Designing a minibinder against ribonuclease VapC

The target is a VapC ribonuclease from Myxococcota, and the binder is an 85-residue miniprotein.

Target sequence: MIEFLDSSALVKRYVPEPGSALIRRLCASGEIAVSRVVFAEVAAAVARASREGGLTDDDRDRVLDQLADDVDAFQTIELRRAVVEATRPLVTRHPLRGYDAVQLASAMAIQGRGRSLRFWSADSRLVAAARSEGLRAQIPA

Starting binder: SWEDDFKKYGRLRLLLDLKNVSEEKIKIIREVVEENPKMTMEFDGDKATVTGPSDKKGFDVILFIKMAAGPKITPADGEKPKENQ

Predicted starting complex, target first:
């Protein structure tokens, strides 16, 4: 079972939110897949949380180093032309932001290759879209 | 690097000042610490002590706690044995 984490799910590994314990457990013991775009979105969320929490630049950079190491160890789906073009029917069927559609398309590409997959997102609209497209999908809680 | 700081200390010990930390974040910190069987968290009023192994997994949990509690964390260096260093 591949655990595909969108940006809103993966951020919980680094930034304390409801569902953090579950996501940290999945990252520690599961087979994790992400889109390449997840780095930019989660790095921005970490930087924002660090500013709000008053963390030192050094501590912020250590968290960002963890993120980089994790993404390098995960199965990362590159933002290739086929993935990008697959977003067109998704945004037509579902009211998704562009990066949400990229992450959903990336997960669907994995499942289309015959891999068993579970899609994780904190966004209830994206989870509903994933289920409508035939994915097993959950909100981390 | 953070790993280099780890080499100076035998065991992780964090003193947390939770006075201005939301109950939601306290619950999240506890959940994460309690999922690690080698770590403990003990409360004393508005304060808590988190202890655990001085390894990469313990380091990871420290960074996570810092994201929740901010500058209210006292590093373990004030709590480590000083004998024969």
């Amino acid at each position: 079972m591949i655990e595909f984490l969108d940006s809103s799910a993966l951020v919980k590994r680094y930034v304390p939110e409801p569902g953090s314990a579950l996501i940290r457990r999945l990252c520690a013991s599961g087979e994790i897949a992400v889109s390449r775009v997840v780095f930019a979105e989660v790095a921005a969320a970490v930087a924002r949380a660090s500013r709000e929490g008053g963390l030192t630049d050094d501590d912020r950079d250590r968290v960002l180093d963890q993120l980089a190491d994790d993404v390098d160890a995960f199965q990362t789906i590159e933002l290739r032309r086929a993935v990008v073009e697959a977003t067109r029917p998704l945004v037509t069927r579902h009211p998704l932001r562009g990066y949400d559609a990229v992450q959903l398309a990336s997960a669907m590409a994995i499942q289309g290759r015959g891999r068993s997959l579970r899609f994780w997102s904190a966004d209830s609209r994206l989870v509903a879209a994933a289920r409508s497209e035939g994915l097993r999908a959950q909100i981390p809680a | 690097s953070w790993e280099d700081d780890f080499k100076k200390y035998g065991r992780l010990r964090l003193l947390l000042d939770l006075k201005n930390v939301s109950e939601e974040k306290i619950k999240i910190i506890r959940e994460v610490v309690e999922e690690n069987p080698k770590m403990t968290m003990e409360f004393d009023g508005d304060k808590a002590t988190v202890t655990g192994p001085s390894d990469k997994k313990g380091f990871d949990v420290i960074l996570f706690i810092k994201m929740a509690a901010g500058p209210k964390i006292t590093p373990a260096d004030g709590e480590k044995p000083k004998e024969n260093q």

The site on the target combines a loop, Val15 to Pro18, with neighboring helices that carry Arg13, Arg24, Arg25, Asp59, Arg62 and Val63. The binder meets it mainly with its second and third helices. All structures and binding outcomes here are computed estimates, and none has been measured. Each trial changes the working design, the best binder so far, and is compared with it.

What happens on changing tryptophan 2 to threonine in the first helix and alanine 68 to tyrosine in the third?

Result: The variant is predicted to bind worse and is set aside. Thr2 hydrogen-bonds to the target's Asp59 but gives up the tryptophan's contact with Arg62. Tyr68 touches the target's Pro16, as alanine does, so its bulk finds no new partner. Either change could be responsible.

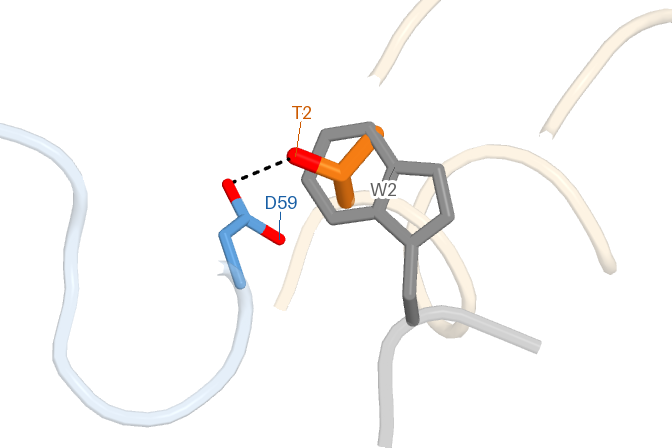
Tryptophan 2 to threonine near the target's Asp59, with the old binder laid onto the new pose, the old side chain gray, the new one orange and target residues blue. Only one of the repeated predictions is pictured each time, with dashes for its possible hydrogen bonds; some don't hold up in repeat predictions, and the text doesn't count them.

How does the binder fare with aspartate 5 to alanine, isoleucine 28 to glutamine, glutamate 31 to glutamine and leucine 63 to isoleucine?

Result: It ranks lower. Gln28 hydrogen-bonds to the backbone of the target's Glu17 but loses Pro18, while Ile63 trades the target's Val63 for Asp59. Gln31 settles against the target's Ala21, and Ala5 stays off the interface. Weaker nonpolar packing may outweigh the new bond.

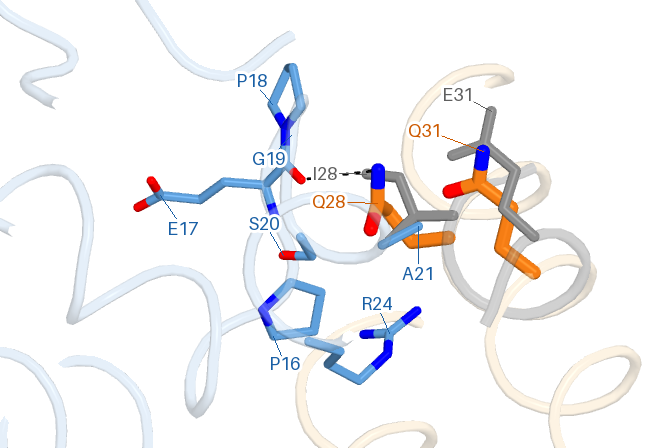
Isoleucine 28 to glutamine and glutamate 31 to glutamine beside target residues Pro16 to Ala21 and Arg24.

What about glutamate 3 to aspartate, in the first helix?

Result: Predicted binding is essentially unchanged, so the change is not kept. Asp3 forms a salt bridge with the target's Arg62, where glutamate has no lasting contact. An exposed charge pair may gain little over contact with water.

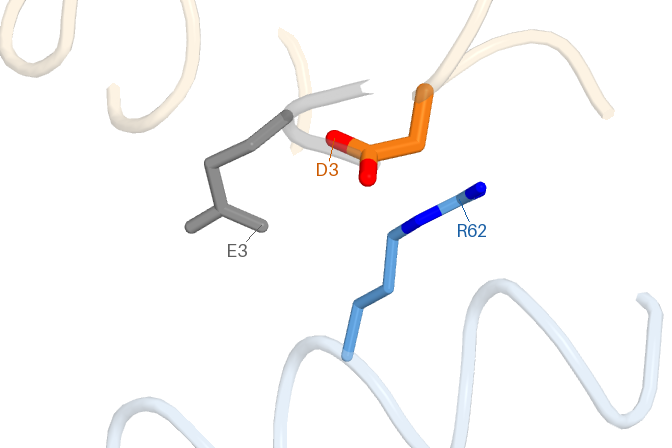
Glutamate 3 to aspartate near the target's Arg62, with the old binder laid onto the new pose.

And if glutamate 3 to aspartate comes with glutamate 35 to aspartate, in the second helix?

Result: The pair scores above the working design and both changes are carried forward. Asp3 now only grazes the target's Arg62, and Asp35 keeps the glutamate's packing and salt bridge with Arg25. Since Asp3 alone makes no difference, the gain seems to need Asp35, though the contacts do not show why.

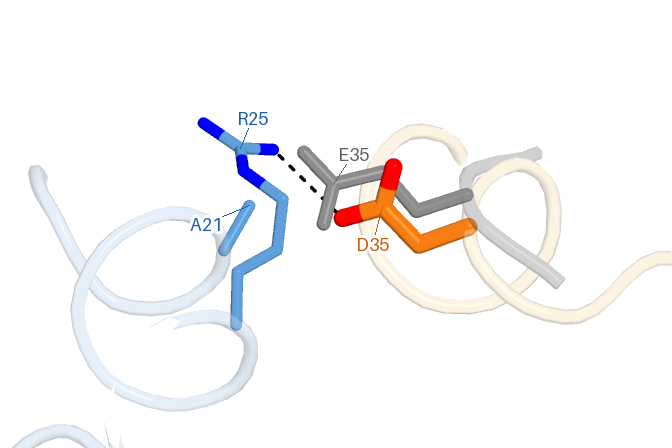
Glutamate 35 to aspartate beside the target's Ala21 and Arg25.

What does aspartate 60 to valine do in the third helix?

Result: The binder is less likely to bind, by the model. Asp60 forms salt bridges with the target's Arg13 and Arg24 and a hydrogen bond with Gln66. Valine merely rests against Gln66, probably leaving those arginines short of a negative partner.

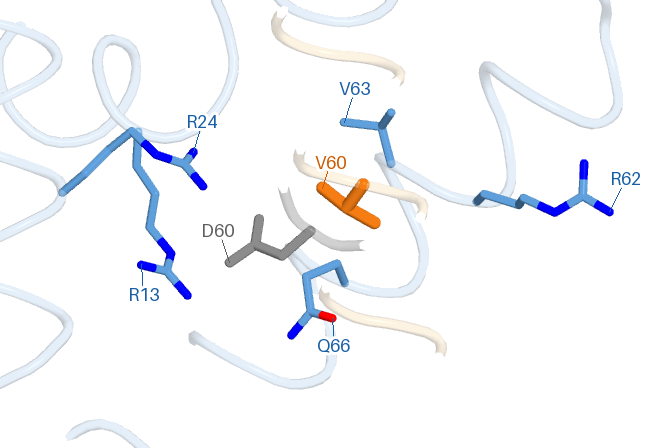
Aspartate 60 to valine among the target's Arg13, Arg24, Arg62 and Gln66.

Does leucine 16 to isoleucine, in the first strand, matter?

Result: The variant ranks about level, and leucine stays. Neither of these similar side chains makes steady contact with the target.

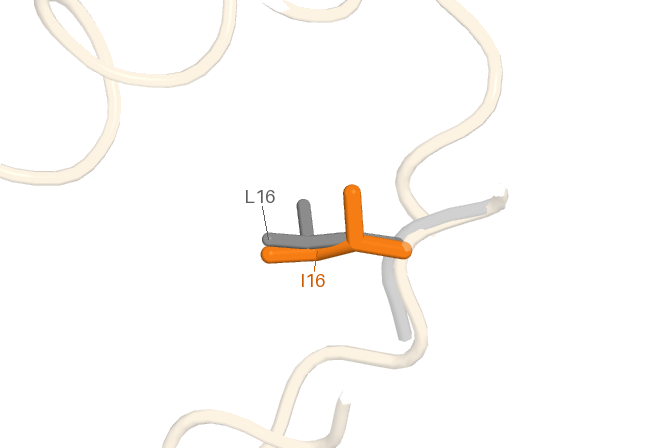
Leucine 16 to isoleucine, with no target residue close enough to draw.

What follows from alanine 68 to glycine, in the third helix?

Result: Predicted binding is improved, and Gly68 joins the working design. The alanine's contact with the target's Pro16 gives way to backbone-to-backbone hydrogen bonds with Ala49 and Gly53. Removing the side chain plausibly lets the two main chains come closer.

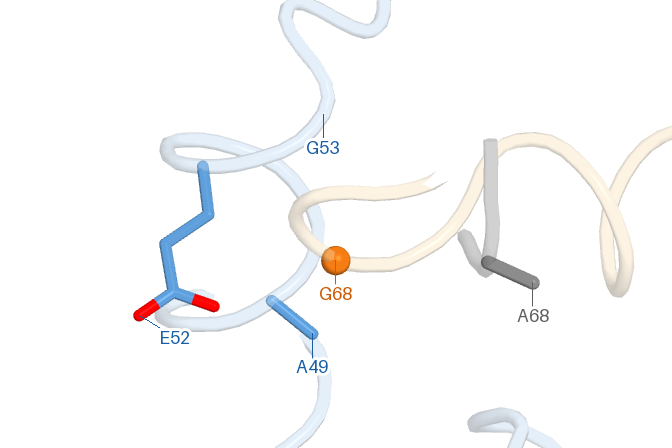
Alanine 68 to glycine near the target's Ala49, Glu52 and Gly53, with the old binder laid onto the new pose.

How do leucine 63 to alanine and lysine 66 to leucine play out in the same helix?

Result: The variant ranks far lower, and the model cannot place it reliably on the target. In the working design, Leu63 lies against the target's Asp59 and Val63, while Lys66 touches Leu55 and pairs with Asp59. Lost packing, lost charge or both may be the cause.

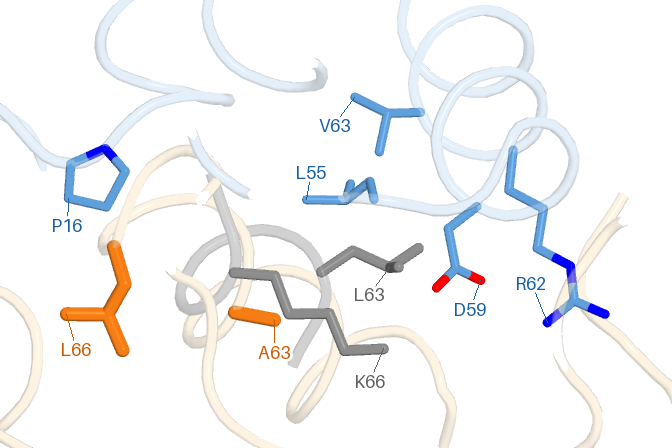
Leucine 63 to alanine and lysine 66 to leucine, laid onto the earlier pose near the target's Leu55, Asp59, Arg62 and Val63.

What comes of glutamate 24 to tryptophan, valine 32 to aspartate, lysine 66 to leucine and methionine 67 to phenylalanine?

Result: Predicted binding is greatly reduced, with no dependable arrangement of the complex. The binder's Glu24 only brushes the target, but Val32 covers the target's Ala21 and Arg24, and Met67 fits among Val15, Ala49, Ser50, Leu55 and Val63. A rigid ring may suit that hollow poorly, though the new charge at 32 and the lost charge at 66 are also suspects.

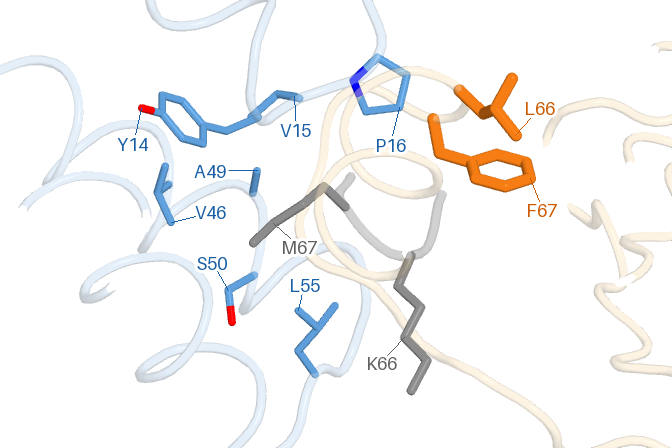
Methionine 67 to phenylalanine and lysine 66 to leucine, laid onto the earlier pose near the target's Val15, Ala49, Ser50 and Leu55.

What is the effect of threonine 49 to valine in the third strand and isoleucine 65 to leucine in the third helix?

Result: The variant scores about the same and is not adopted. Neither position engages the target. The binder's Trp2 and Asp5 lose touch with the target's Arg62 at no evident cost.

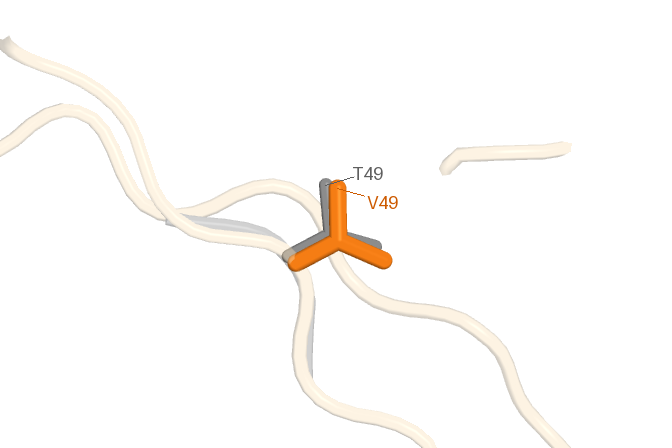
Threonine 49 to valine, with no target residue close enough to draw.

Where do asparagine 36 to aspartate, in a loop, and glycine 68 to leucine leave the design?

Result: It is predicted to bind worse. Position 36 stays clear of the target. Leu68 touches the target's Pro16, but the backbone bonds to Ala49 and Gly53 disappear. Although the change is not isolated, this fits the idea that position 68 has little room for a side chain.

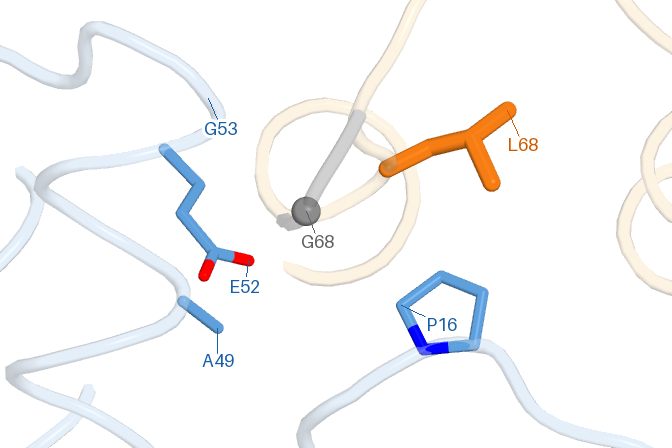
Glycine 68 to leucine near the target's Pro16, Ala49, Glu52 and Gly53.

What happens with glycine 10 to proline, glycine 52 to valine, phenylalanine 59 to tyrosine and lysine 72 to threonine?

Result: The binder is more likely to bind, by the model, and all four changes are kept. Only Tyr59, in the third helix, reaches the target, lying against Arg62. Meanwhile the binder's Asp3 takes over from Asp5 in pairing with that arginine, and Trp2 hydrogen-bonds to the target's Asp59. The loop and strand changes might steady the fold, so no single change can take the credit.

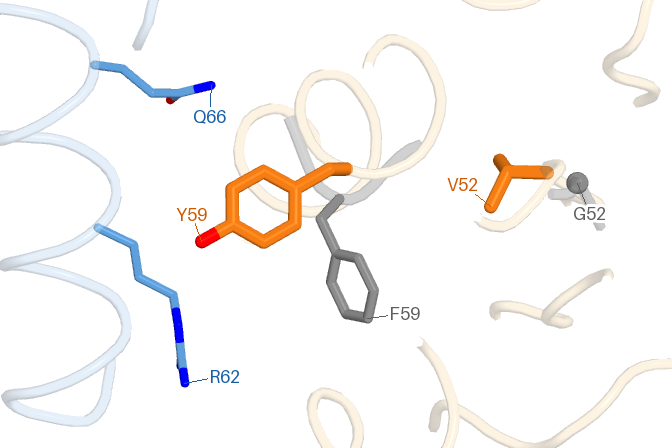
Phenylalanine 59 to tyrosine and glycine 52 to valine, with the target's Arg62 and Gln66.

How does the model respond to phenylalanine 64 to glutamate, in the third helix?

Result: The variant scores far below the working design and has no trustworthy bound position. Phe64 nestles among the target's Arg13, Tyr14, Val15, Pro16, Ser20 and Arg24. The arginines might seem to invite an acid, but this pocket apparently needs the broad nonpolar ring.

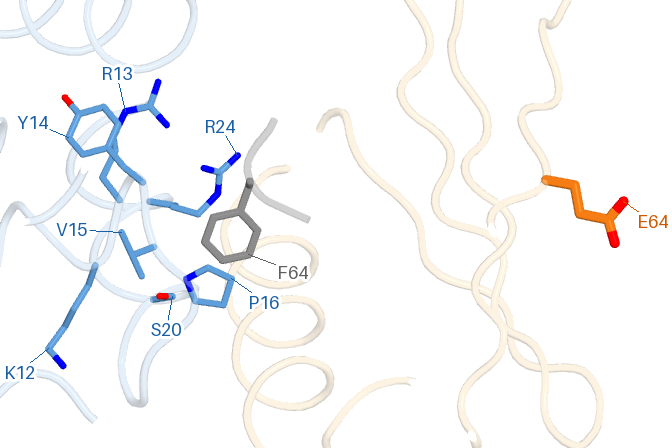
Phenylalanine 64 to glutamate, laid onto the earlier pose among target residues Lys12 to Pro16, Ser20 and Arg24.

What about tryptophan 2 to asparagine with valine 32 to glycine?

Result: Predicted binding falls sharply. Both positions lose hold of the target, 2 releasing Asp59 and Arg62, and 32 releasing Ala21 and Arg24. Glycine may also loosen the second helix, and the two changes cannot be weighed separately.

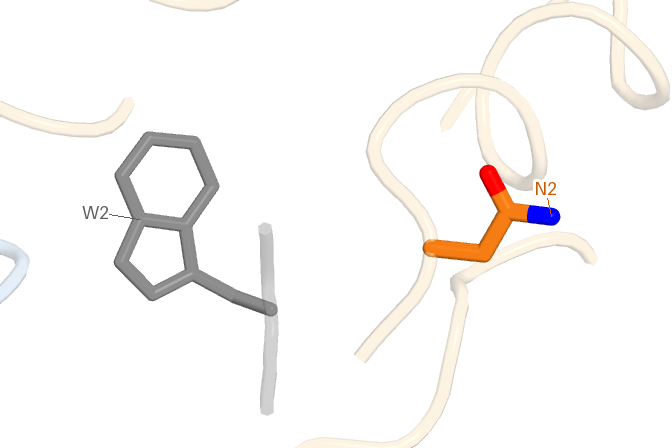
Tryptophan 2 to asparagine, with the old binder laid onto the new pose and no target residue close enough to draw.

What does leucine 63 to methionine do on its own?

Result: The variant ranks lower. Methionine still touches the target's Asp59, Arg62 and Val63 but loses Gln66, and the binder's Asp60 drops its hydrogen bond to that glutamine. Leucine's particular shape seems to matter, beyond its being nonpolar.

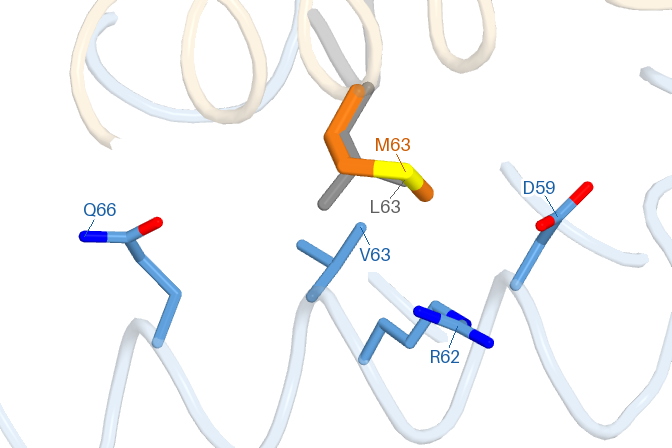
Leucine 63 to methionine beside the target's Asp59, Arg62, Val63 and Gln66.

How do glutamate 31 to arginine, valine 32 to alanine, aspartate 60 to asparagine and leucine 63 to valine fare together?

Result: The binder is predicted to bind far worse. Arg31 puts a positive charge near the target's Arg25, and Asn60 offers hydrogen bonds to Arg24 and Gln66 but no salt bridges. Ala32 and the binder's Val63 both cover less of the target than the larger residues they replace. Poorer charge matching and thinner packing probably add up.

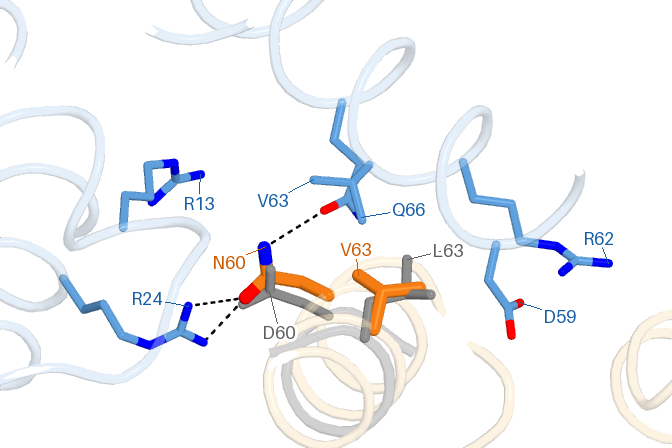
Leucine 63 to valine and aspartate 60 to asparagine near the target's Arg13, Arg24, Arg62, Val63 and Gln66.

What follows from isoleucine 28 to arginine and aspartate 60 to tyrosine?

Result: The variant ranks much lower, and its placement on the target is uncertain. Ile28 normally lies along the target's Pro16, Glu17 and Pro18, a surface that may suit a compact nonpolar group better than a long charged one. Tyrosine also removes the charge facing the target's Arg13 and Arg24.

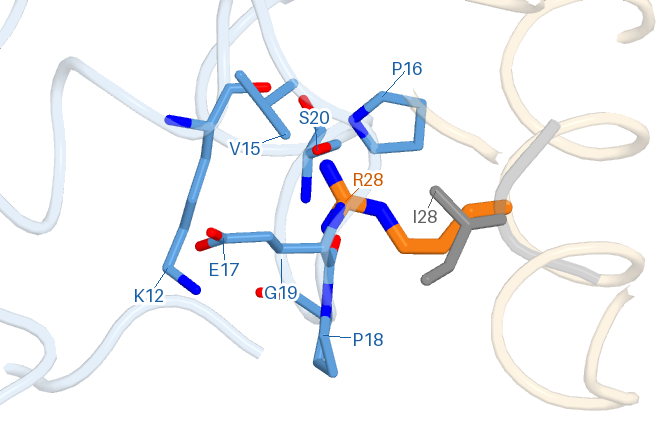
Isoleucine 28 to arginine, laid onto the earlier pose beside the target's Lys12 and Val15 to Ser20.

What is the outcome of glutamate 24 to methionine with phenylalanine 64 to leucine?

Result: Binding is much less likely, by the model, which finds no convincing complex. The binder's Glu24 touches only the target's Pro18, whereas Phe64 fills the pocket by Tyr14 and Pro16. Leucine may be too small and the wrong shape to stand in for the ring, though Met24 could contribute.

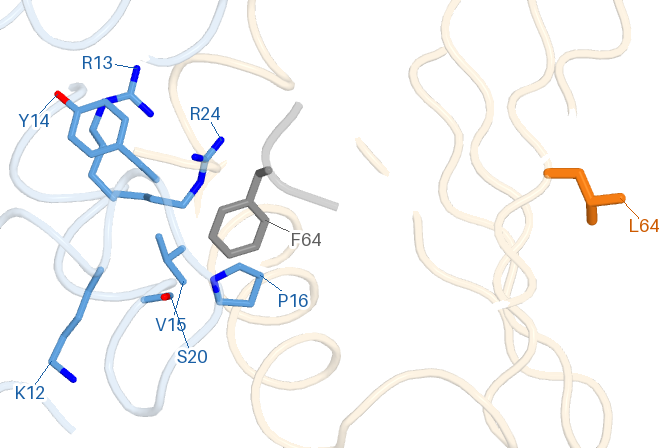
Phenylalanine 64 to leucine, laid onto the earlier pose among target residues Lys12 to Pro16, Ser20 and Arg24.

What happens with isoleucine 28 to threonine, glutamate 31 to aspartate, phenylalanine 64 to aspartate and methionine 67 to leucine?

Result: The variant scores far lower, with no reliable docking. Position 31 scarcely meets the target, but the other changes alter the packing around the target's Val15 to Pro18 loop. Losing the Phe64 ring could be enough, so this says little about Leu67 itself.

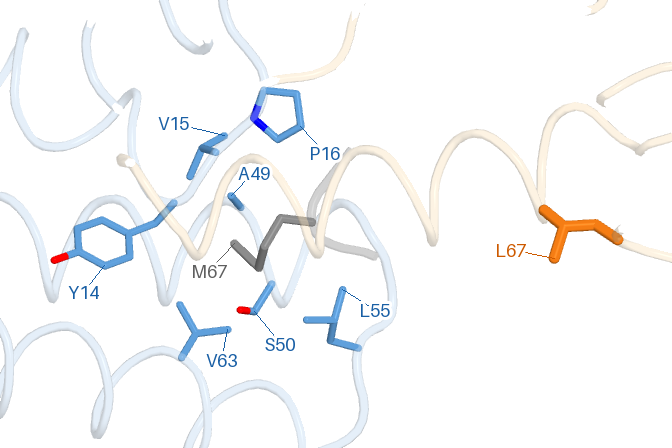
Methionine 67 to leucine, laid onto the earlier pose near the target's Tyr14, Val15, Ala49, Leu55 and Val63.

The best design overall carries Asp3, Pro10, Asp35, Val52, Tyr59, Gly68 and Thr72. It ranks far above the starting binder, and the model is confident in its interface.

Final binder: SWDDDFKKYPRLRLLLDLKNVSEEKIKIIREVVEDNPKMTMEFDGDKATVTVPSDKKGYDVILFIKMGAGPTITPADGEKPKENQ

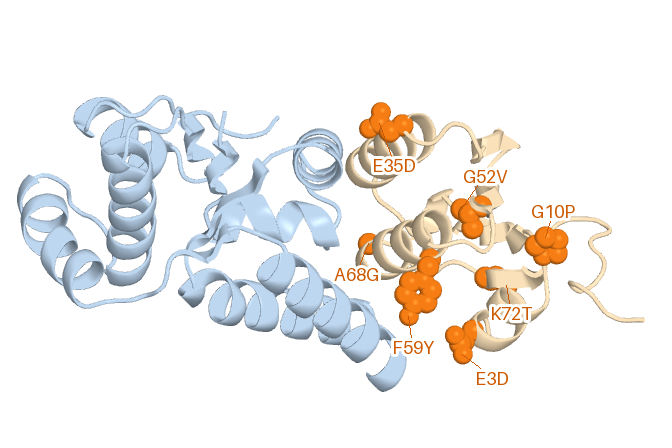
The final complex, with the target pale blue, the binder pale orange and side chains that differ from the start as orange spheres.

The predictions favor a closely fitted nonpolar center on the binder: an aromatic Phe64 in the pocket by the target's Tyr14 and Pro16, Leu63 against the target's Val63, and a side-chain-free Gly68 that lets the backbone approach. Ile28 on the proline-rich loop, Val32 over the target's Ala21 and Met67 by Leu55 also appear worth keeping, though they are only tested alongside other changes.

Around that center, the predictions favor complementary charge, most clearly the binder's Asp60 facing Arg13 and Arg24. The binder's Asp35 pairs with the target's Arg25, and its Lys66 with Asp59, while its Trp2, Asp3 and Tyr59 gather around Arg62. The changes to avoid, by the model, are those that shrink, reshape or charge the nonpolar center, neutralize position 60, add bulk at 68 or bring positive charge toward the target's arginines.